# A minibinder against the NADH:ubiquinone oxidoreductase 30 kDa subunit

A phenylalanine near the target's C-terminus, contacted by all three helices of the starting binder, was the most distinctive residue of this site. The target was an NADH:ubiquinone oxidoreductase 30kDa subunit domain-containing protein from Bacteria candidate phyla, possibly a single domain of it.

Target sequence: MENNYYEAGFLTHDIKMVTGVNVKYESKGKFIIIDSKKESLTFLLDFLFTKWGFNYLLMMNCGIENNNYIINYILSSRKPNIPIIIKISIPKEIPVFTTMGMIYKIAYQYEEKIYEKHSIVFEGNPRTLSYFVKNTFGKSKEND

Starting binder, 83 residues: DEDEDEFSPKRLKRRVKRIDKKYLKQLKKEAKEELKKIKDKKELRKILRRLQKEKKRFERRGAEDEVVFQNYSVIADLIEEKL

Here is the predicted structure of the unmutated complex.
Amino acid sequence: MENNYYEAGFLTHDIKMVTGVNVKYESKGKFIIIDSKKESLTFLLDFLFTKWGFNYLLMMNCGIENNNYIINYILSSRKPNIPIIIKISIPKEIPVFTTMGMIYKIAYQYEEKIYEKHSIVFEGNPRTLSYFVKNTFGKSKEND
Amino acid sequence: DEDEDEFSPKRLKRRVKRIDKKYLKQLKKEAKEELKKIKDKKELRKILRRLQKEKKRFERRGAEDEVVFQNYSVIADLIEEKL
Repeated sequence: MENNYYEAGFLTHDIKMVTGVNVKYESKGKFIIIDSKKESLTFLLDFLFTKWGFNYLLMMNCGIENNNYIINYILSSRKPNIPIIIKISIPKEIPVFTTMGMIYKIAYQYEEKIYEKHSIVFEGNPRTLSYFVKNTFGKSKEND
Repeated sequence: DEDEDEFSPKRLKRRVKRIDKKYLKQLKKEAKEELKKIKDKKELRKILRRLQKEKKRFERRGAEDEVVFQNYSVIADLIEEKL
């Protein structure tokens, strides 16, 4: 079945119509890239999960561009068989974001690893809750 | 309006709200456990000052609507209750 371009066209149209998020379709039709806003992400992910069967969060990673952390969500579905890469930018000065573990349970594990590397707090992630609480009470040495 | 088989912003809001409620309950539980370990009120006041300093950093950047700011406030309230 090699009709990924046709299904991708349906998918990208549906994303725009339902969520208002504009999509970028990479040349040769190999994957879809979405630059999402923080406010739209939870809605977009839940829509993709429930309607289009994007049940697989293959990877989350985090890079740095200028003064921003760039968080990437790589999603997969059995049909349409075209990956989606969603990019979120958050400022390094306020390194916080909302967990997506309510949609993709594996996201809790990816978010924990990102926390370990970049100290970005994913609010609502139970895997890092104890670290957040203990750090708040200052269990590490205080520096004046 | 609750269309169970259709994608709905209201259904998403309720789902997120339930998860936030569960997380907040666990946050309070773990914060109270940490509070039991701290006997010295001078140490509690020191922690509270650090919390207020962090909250001020969020305020200076206009980030009071961030959930982390709310969580700091919850923990600060628990400390104040013990003091």

All structures and changes in binding were computed, and none was checked by experiment. Each design was made from, and compared with, the best so far, called the parent sequence.

## Target F137 and the surrounding surface

The first design was A31→I/V67→D/I75→Q. Binder A31 lay against target F137, V67 against target E123, and I75 against target T136 and F137. The predicted binding outlook was negative. I31 and D67 kept their partners, while Q75 hydrogen-bonded to T136 but left F137. Losing nonpolar cover on that ring and placing an acid beside E123 were both plausible costs.

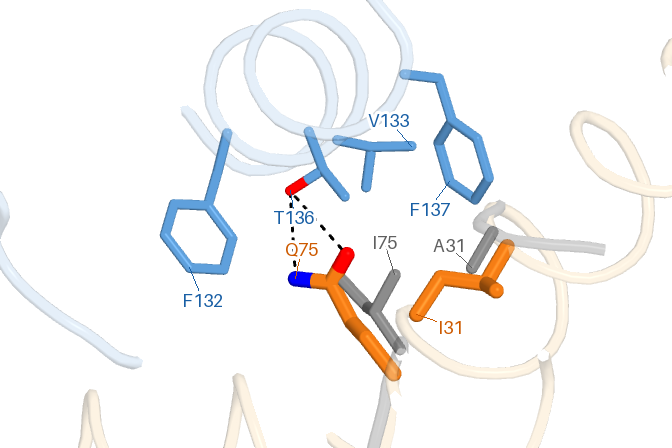
Binder edits I75→Q and A31→I near target F132, V133, T136 and F137, with old side chains gray, new ones orange and target residues blue. Each close-up shows one of several predicted models, with close polar atoms joined by dashes; some don't hold up in repeat predictions, and the text doesn't count them.

In Y23→F/E34→G/L35→E, binder Y23 had touched target G124 and L129, while E34 and L35 met target F137, and E34 also paired with target K139. The edits left a much weaker predicted binder, with no reliable pose. Glycine may have loosened helix 1, and glutamate was a poor substitute for leucine against an aromatic ring.

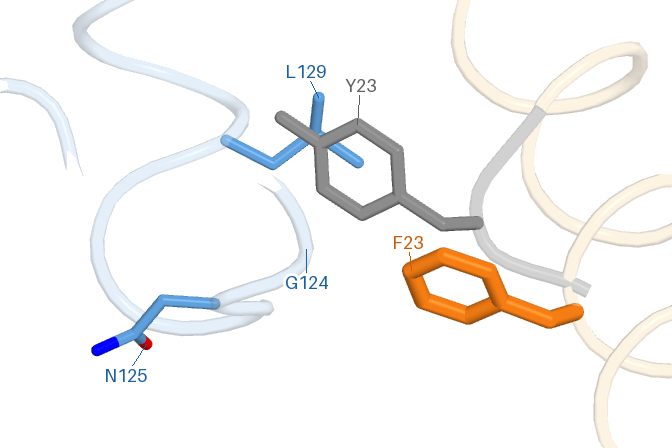
Binder Y23→F, overlaid on the parent's pose, near target G124, N125 and L129.

R15→V/F58→V/R61→Q replaced an arginine bonded to target D46 and the M102 backbone, along with two residues covering target I94, where F58 also reached V96 and R61 reached E93. The result was far weaker predicted binding, and the complex could not be modelled with confidence. The shorter side chains probably gave up both polar links and packing.

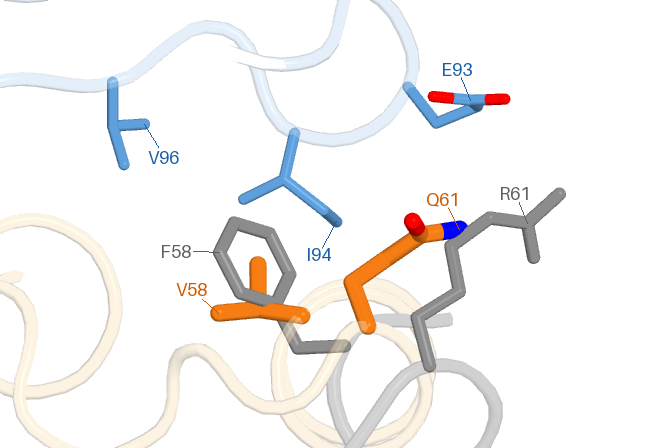
Binder R61→Q and F58→V, overlaid on the parent's pose, near target E93, I94 and V96.

Next came F7→L/I38→L/N71→H/I79→E. Binder F7 had rested on target F43, D46 and F47, N71 on target F132, and I38 and I79 on target F137. Against the parent sequence, predicted binding was much worse, and no dependable pose emerged. A charge beside F137 was one suspect, although any of the edits could have contributed.

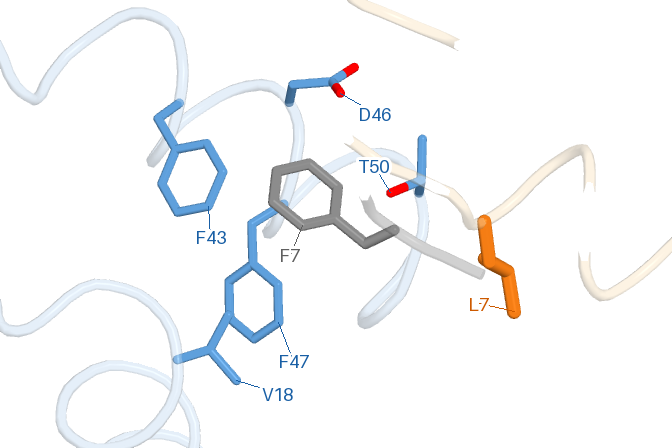
Binder F7→L, overlaid on the parent's pose, near target V18, F43, D46, F47 and T50.

R15→M/L27→D/I47→L altered the same arginine, a leucine on target L129 and F132, and an isoleucine on target F137. Predicted affinity was far lower, with the binder's placement uncertain. Aspartate was chemically ill suited to that nonpolar patch, and methionine could not reproduce the arginine's polar bonds.

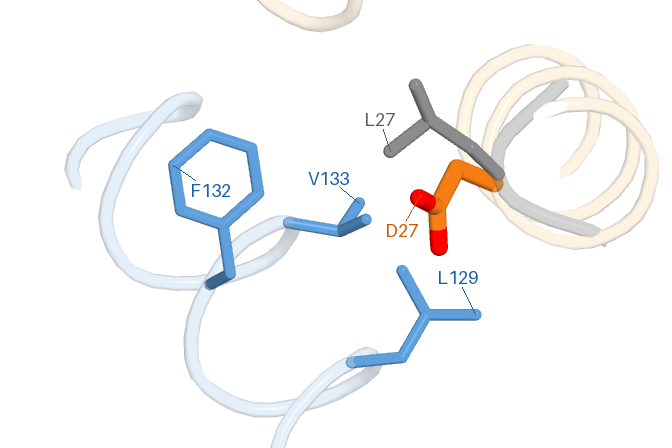
Binder L27→D, overlaid on the parent's pose, near target L129, F132 and V133.

## Along binder helix 1

In F7→Y/E43→K/R57→K, binder F7 had packed against target F43, D46 and F47, E43 had no stable partner, and R57 had hydrogen-bonded to the target E93 backbone. The computed binding outlook was positive, and this became the parent sequence. Y7 hydrogen-bonded to target D46 while staying on F47, K43 remained out of contact, and K57 only grazed target E93 and I94. Tyrosine plausibly suited a spot both aromatic and acidic, but its effect was not isolated.

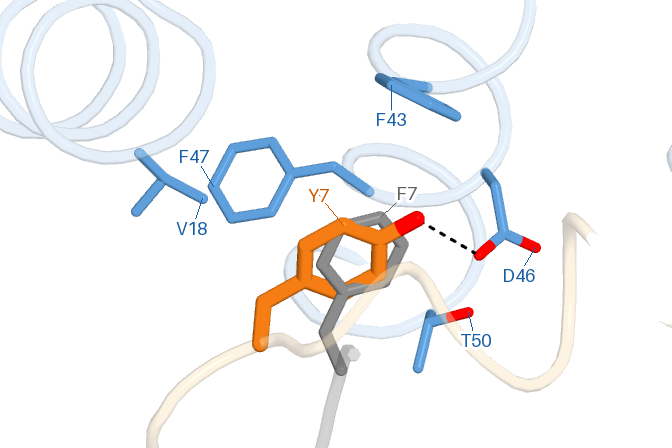
Binder F7→Y near target V18, F43, D46, F47 and T50.

Y7→F/I19→V/E30→A/Y72→F reverted that tyrosine and trimmed I19 on target M102, E30 on target L129, S130 and V133, and Y72 on target F132. The edits left the binder much weaker in the prediction. F7 touched only target T50, and A30 only V133, losing the hydrogen bond to S130. V19 and F72 kept their partners, so thinner contact at positions 7 and 30 was a likely cause.

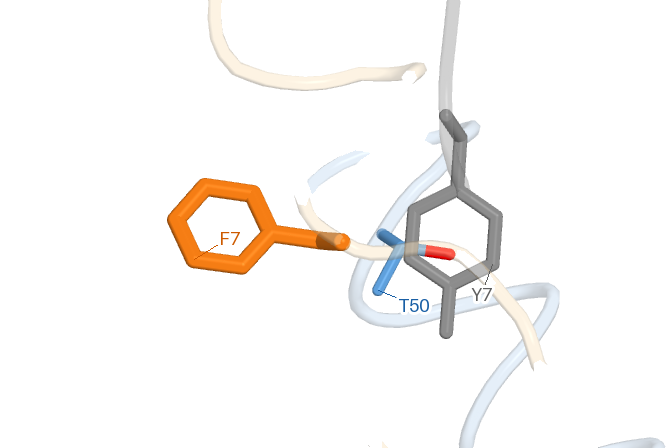
Binder Y7→F near target T50, with the old binder overlaid on the new pose.

Y7→F/Y23→W/E30→L/V68→T again changed the residues bonded to target D46 and S130. It also replaced Y23, on target G124, N125 and L129, and V68, on target V96, V121 and F132. What it produced was far weaker modelled binding. Both hydrogen bonds disappeared, though F7 packed broadly, W23 also reached target E123, and L30 held L129 and V133. T68 hydrogen-bonded to E123 but left V121 and F132, suggesting a poor trade of nonpolar packing for polar contact.

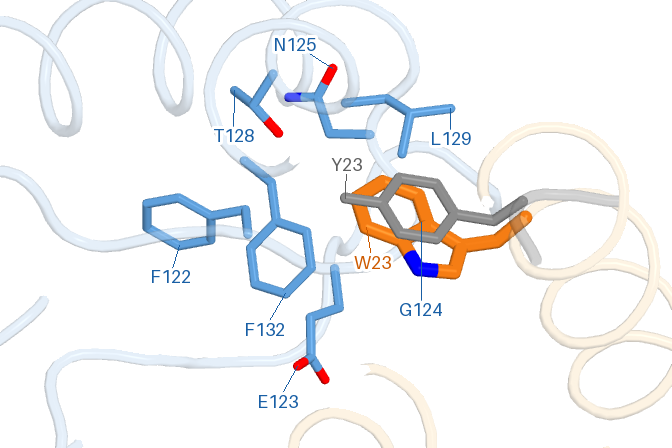
Binder Y23→W near target F122, E123, G124, N125, T128, L129 and F132.

Y7→F/L12→I/R15→K combined the reversion with edits to L12, on target T42, D46 and I103, and R15, now resting on target M102. Predicted binding fell far below that of the parent sequence. F7 moved from target D46 toward T50 and K51, I12 exchanged I103 for F43, and K15 scarcely reached M102. These conservative edits may together have unseated the start of helix 1.

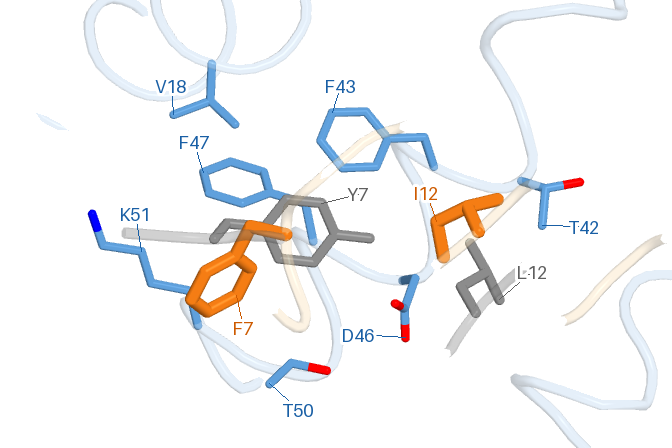
Binder Y7→F and L12→I near target V18, T42, F43, D46, F47, T50 and K51.

L12→A/E30→G/E34→R changed that leucine, the glutamate bonded to target S130, and the glutamate on target F137. Expected affinity was much lower, and no convincing pose was found. Alanine and glycine removed packing surface, while R34 may have been repelled by nearby target K134 and K139.

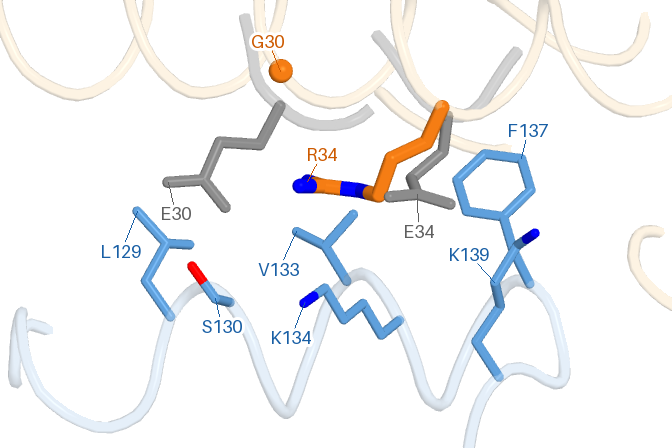
Binder E34→R and E30→G, overlaid on the parent's pose, near target L129, S130, V133, K134, F137 and K139.

Y7→E/L12→M/V67→L replaced the tyrosine on target D46 and F47, the leucine on target T42, D46 and I103, and the valine on target E123. The predicted outlook was strongly negative. M12 and L67 kept those contacts, but E7 found no lasting partner, and binder R61 lost its salt bridge to target E93. Exchanging a ring for an acid beside D46 was the most evident liability.

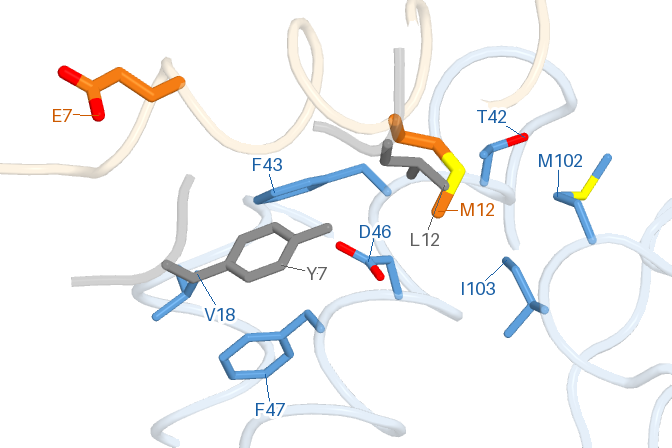
Binder L12→M and Y7→E near target V18, T42, F43, D46, F47, M102 and I103.

A31→L/E34→I/I38→V changed three residues that all lay on target F137. It left a far weaker predicted binder with no trustworthy pose. All the replacements were nonpolar, so hydrophobicity alone was evidently insufficient, and the larger residue at 31 may have crowded the ring.

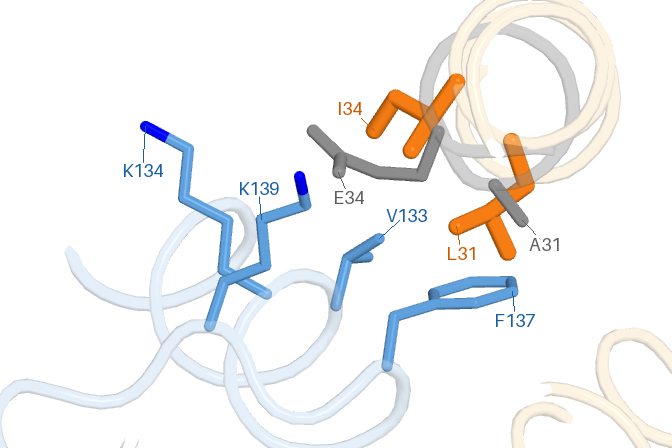
Binder E34→I and A31→L, overlaid on the parent's pose, near target V133, K134, F137 and K139.

## The binder loop and the target strands

In K46→R/R61→K/E66→R, binder K46 had no regular target contact, R61 paired with target E93 and touched I94, and E66 paired with target K38. These edits produced tighter predicted binding and were carried forward. R66 formed a salt bridge with target E123, hydrogen-bonded to T98 and packed against F97. R46 stayed out of contact, and K61 kept I94 while binder R60 took over the bridge to E93. In the starting design E66 had sat close to the like-charged E123, so charge reversal was a plausible, though not isolated, explanation.

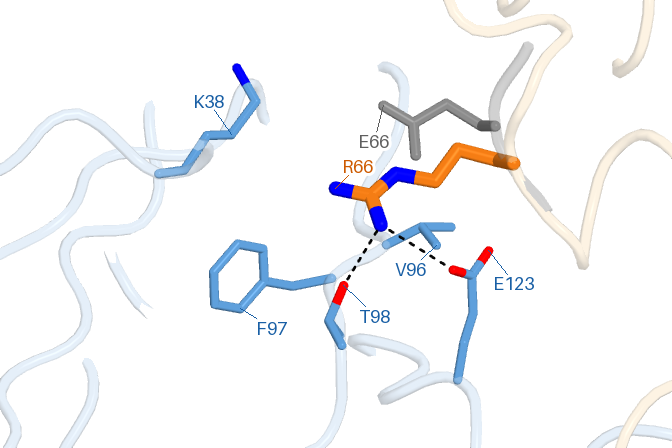
Binder E66→R near target K38, V96, F97, T98 and E123.

Y7→W/L51→A/R66→Y replaced that arginine, the tyrosine on target F43, D46 and F47, and a leucine that only brushed target T136. Relative to the new parent sequence, computed binding was much worse. W7 kept a hydrogen bond to D46 and reached target V18 and T50, while A51 lost contact. Y66 hydrogen-bonded to target K38 and touched V96 and E123, but lacked the salt bridge and the bond to T98, which probably contributed to the drop.

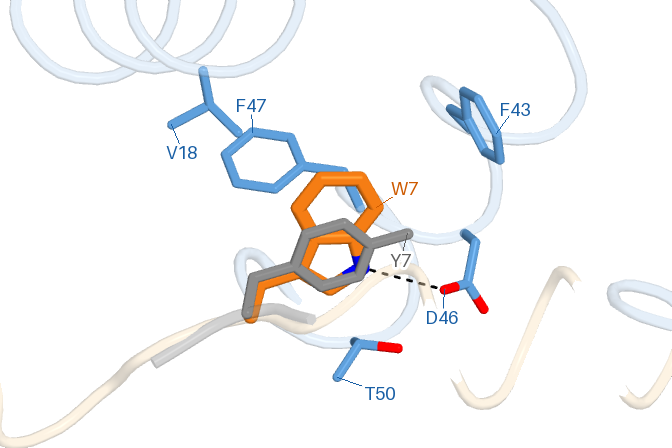
Binder Y7→W near target V18, F43, D46, F47 and T50.

## The target helix from L129 to F137

L27→A/E30→D/A31→E/L35→F altered binder L27 on target L129 and F132, E30 on target L129, S130 and V133, and A31 and L35 on target F137. Predicted affinity was far lower, and the pose was unresolved. Shortening two side chains and placing an acid against F137 likely disrupted this largely nonpolar face.

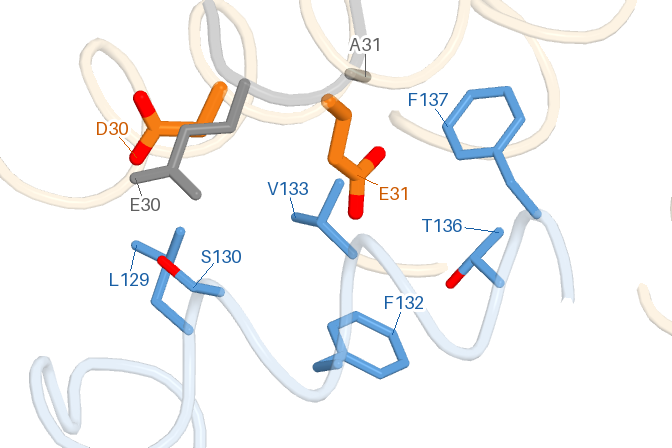
Binder E30→D and A31→E, overlaid on the parent's pose, near target L129, S130, F132, V133, T136 and F137.

In P9→E/E30→L/N71→A/I75→M, binder P9 had touched target F43, E30 had spanned target L129, S130 and V133, N71 had grazed target F132, and I75 had met target F137. The modelled binding outlook was positive, and the edits were kept. E9 and A71 retained their predecessors' contacts, L30 covered the same stretch without the hydrogen bond, and M75 reached F132, T136 and F137. Fuller nonpolar packing was a reasonable explanation, although L30 had also appeared in a much poorer design. Binder Y7 lost its contacts with target F43 and D46, so its hydrogen bond seemed dispensable here.

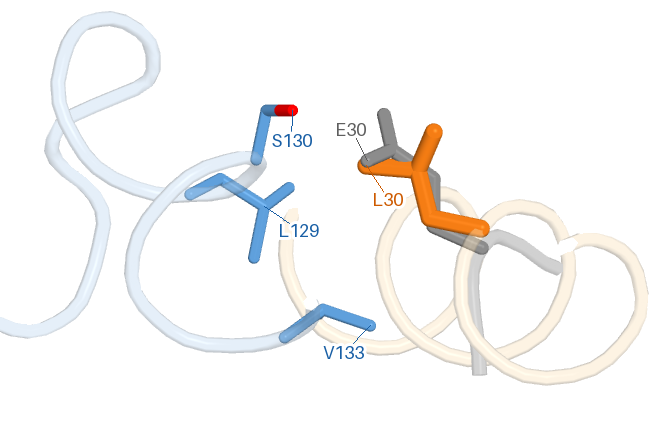
Binder E30→L near target L129, S130 and V133.

## What the predictions favored

The best design carried F7→Y/P9→E/E30→L/E43→K/K46→R/R57→K/R61→K/E66→R/N71→A/I75→M. It had a confidently modelled interface and far better predicted binding than the start.

Final binder: DEDEDEYSEKRLKRRVKRIDKKYLKQLKKLAKEELKKIKDKKKLRRILRRLQKEKKKFERKGAEDRVVFQAYSVMADLIEEKL

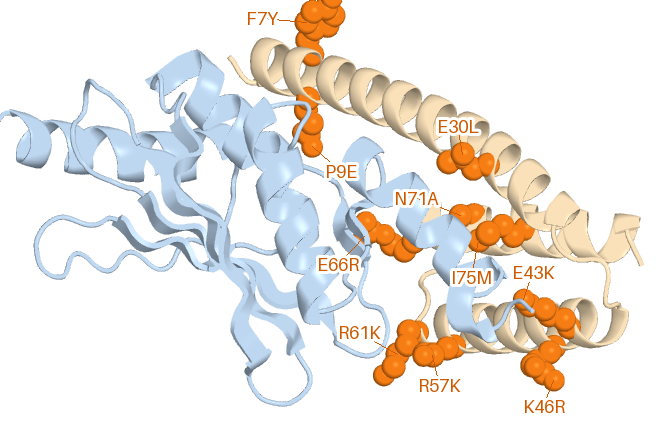
The final complex, with the target pale blue, the binder pale orange and side chains that differ from the start shown as orange spheres.

The predictions favored close-fitting nonpolar cover for the target helix from L129 to F137. Binder A31, L35, I38, I47, M75, I79 and the side chain of E34 surrounded target F137, while Y23, L27, L30 and Y72 covered the stretch holding L129, F132 and V133.

On the target strands, they favored nonpolar F58 and V68 against I94, V96 and V121, and backbone hydrogen bonds from V67 and V68 to E123. Basic side chains suited the target's acids, with binder R66 at E123 and K61 at E93. Near the binder's N-terminus, the preferred set was L12 against target T42, F43 and D46, R15 and I19 against target M102, and tyrosine at 7, although its final contacts did not explain that preference.

Because edits always came in groups, each preference remained an inference. The predictions argued against acids on the nonpolar face or beside target D46 and E123, glycine within helix 1, larger residues at binder position 31, and smaller or more polar replacements for the main packing residues.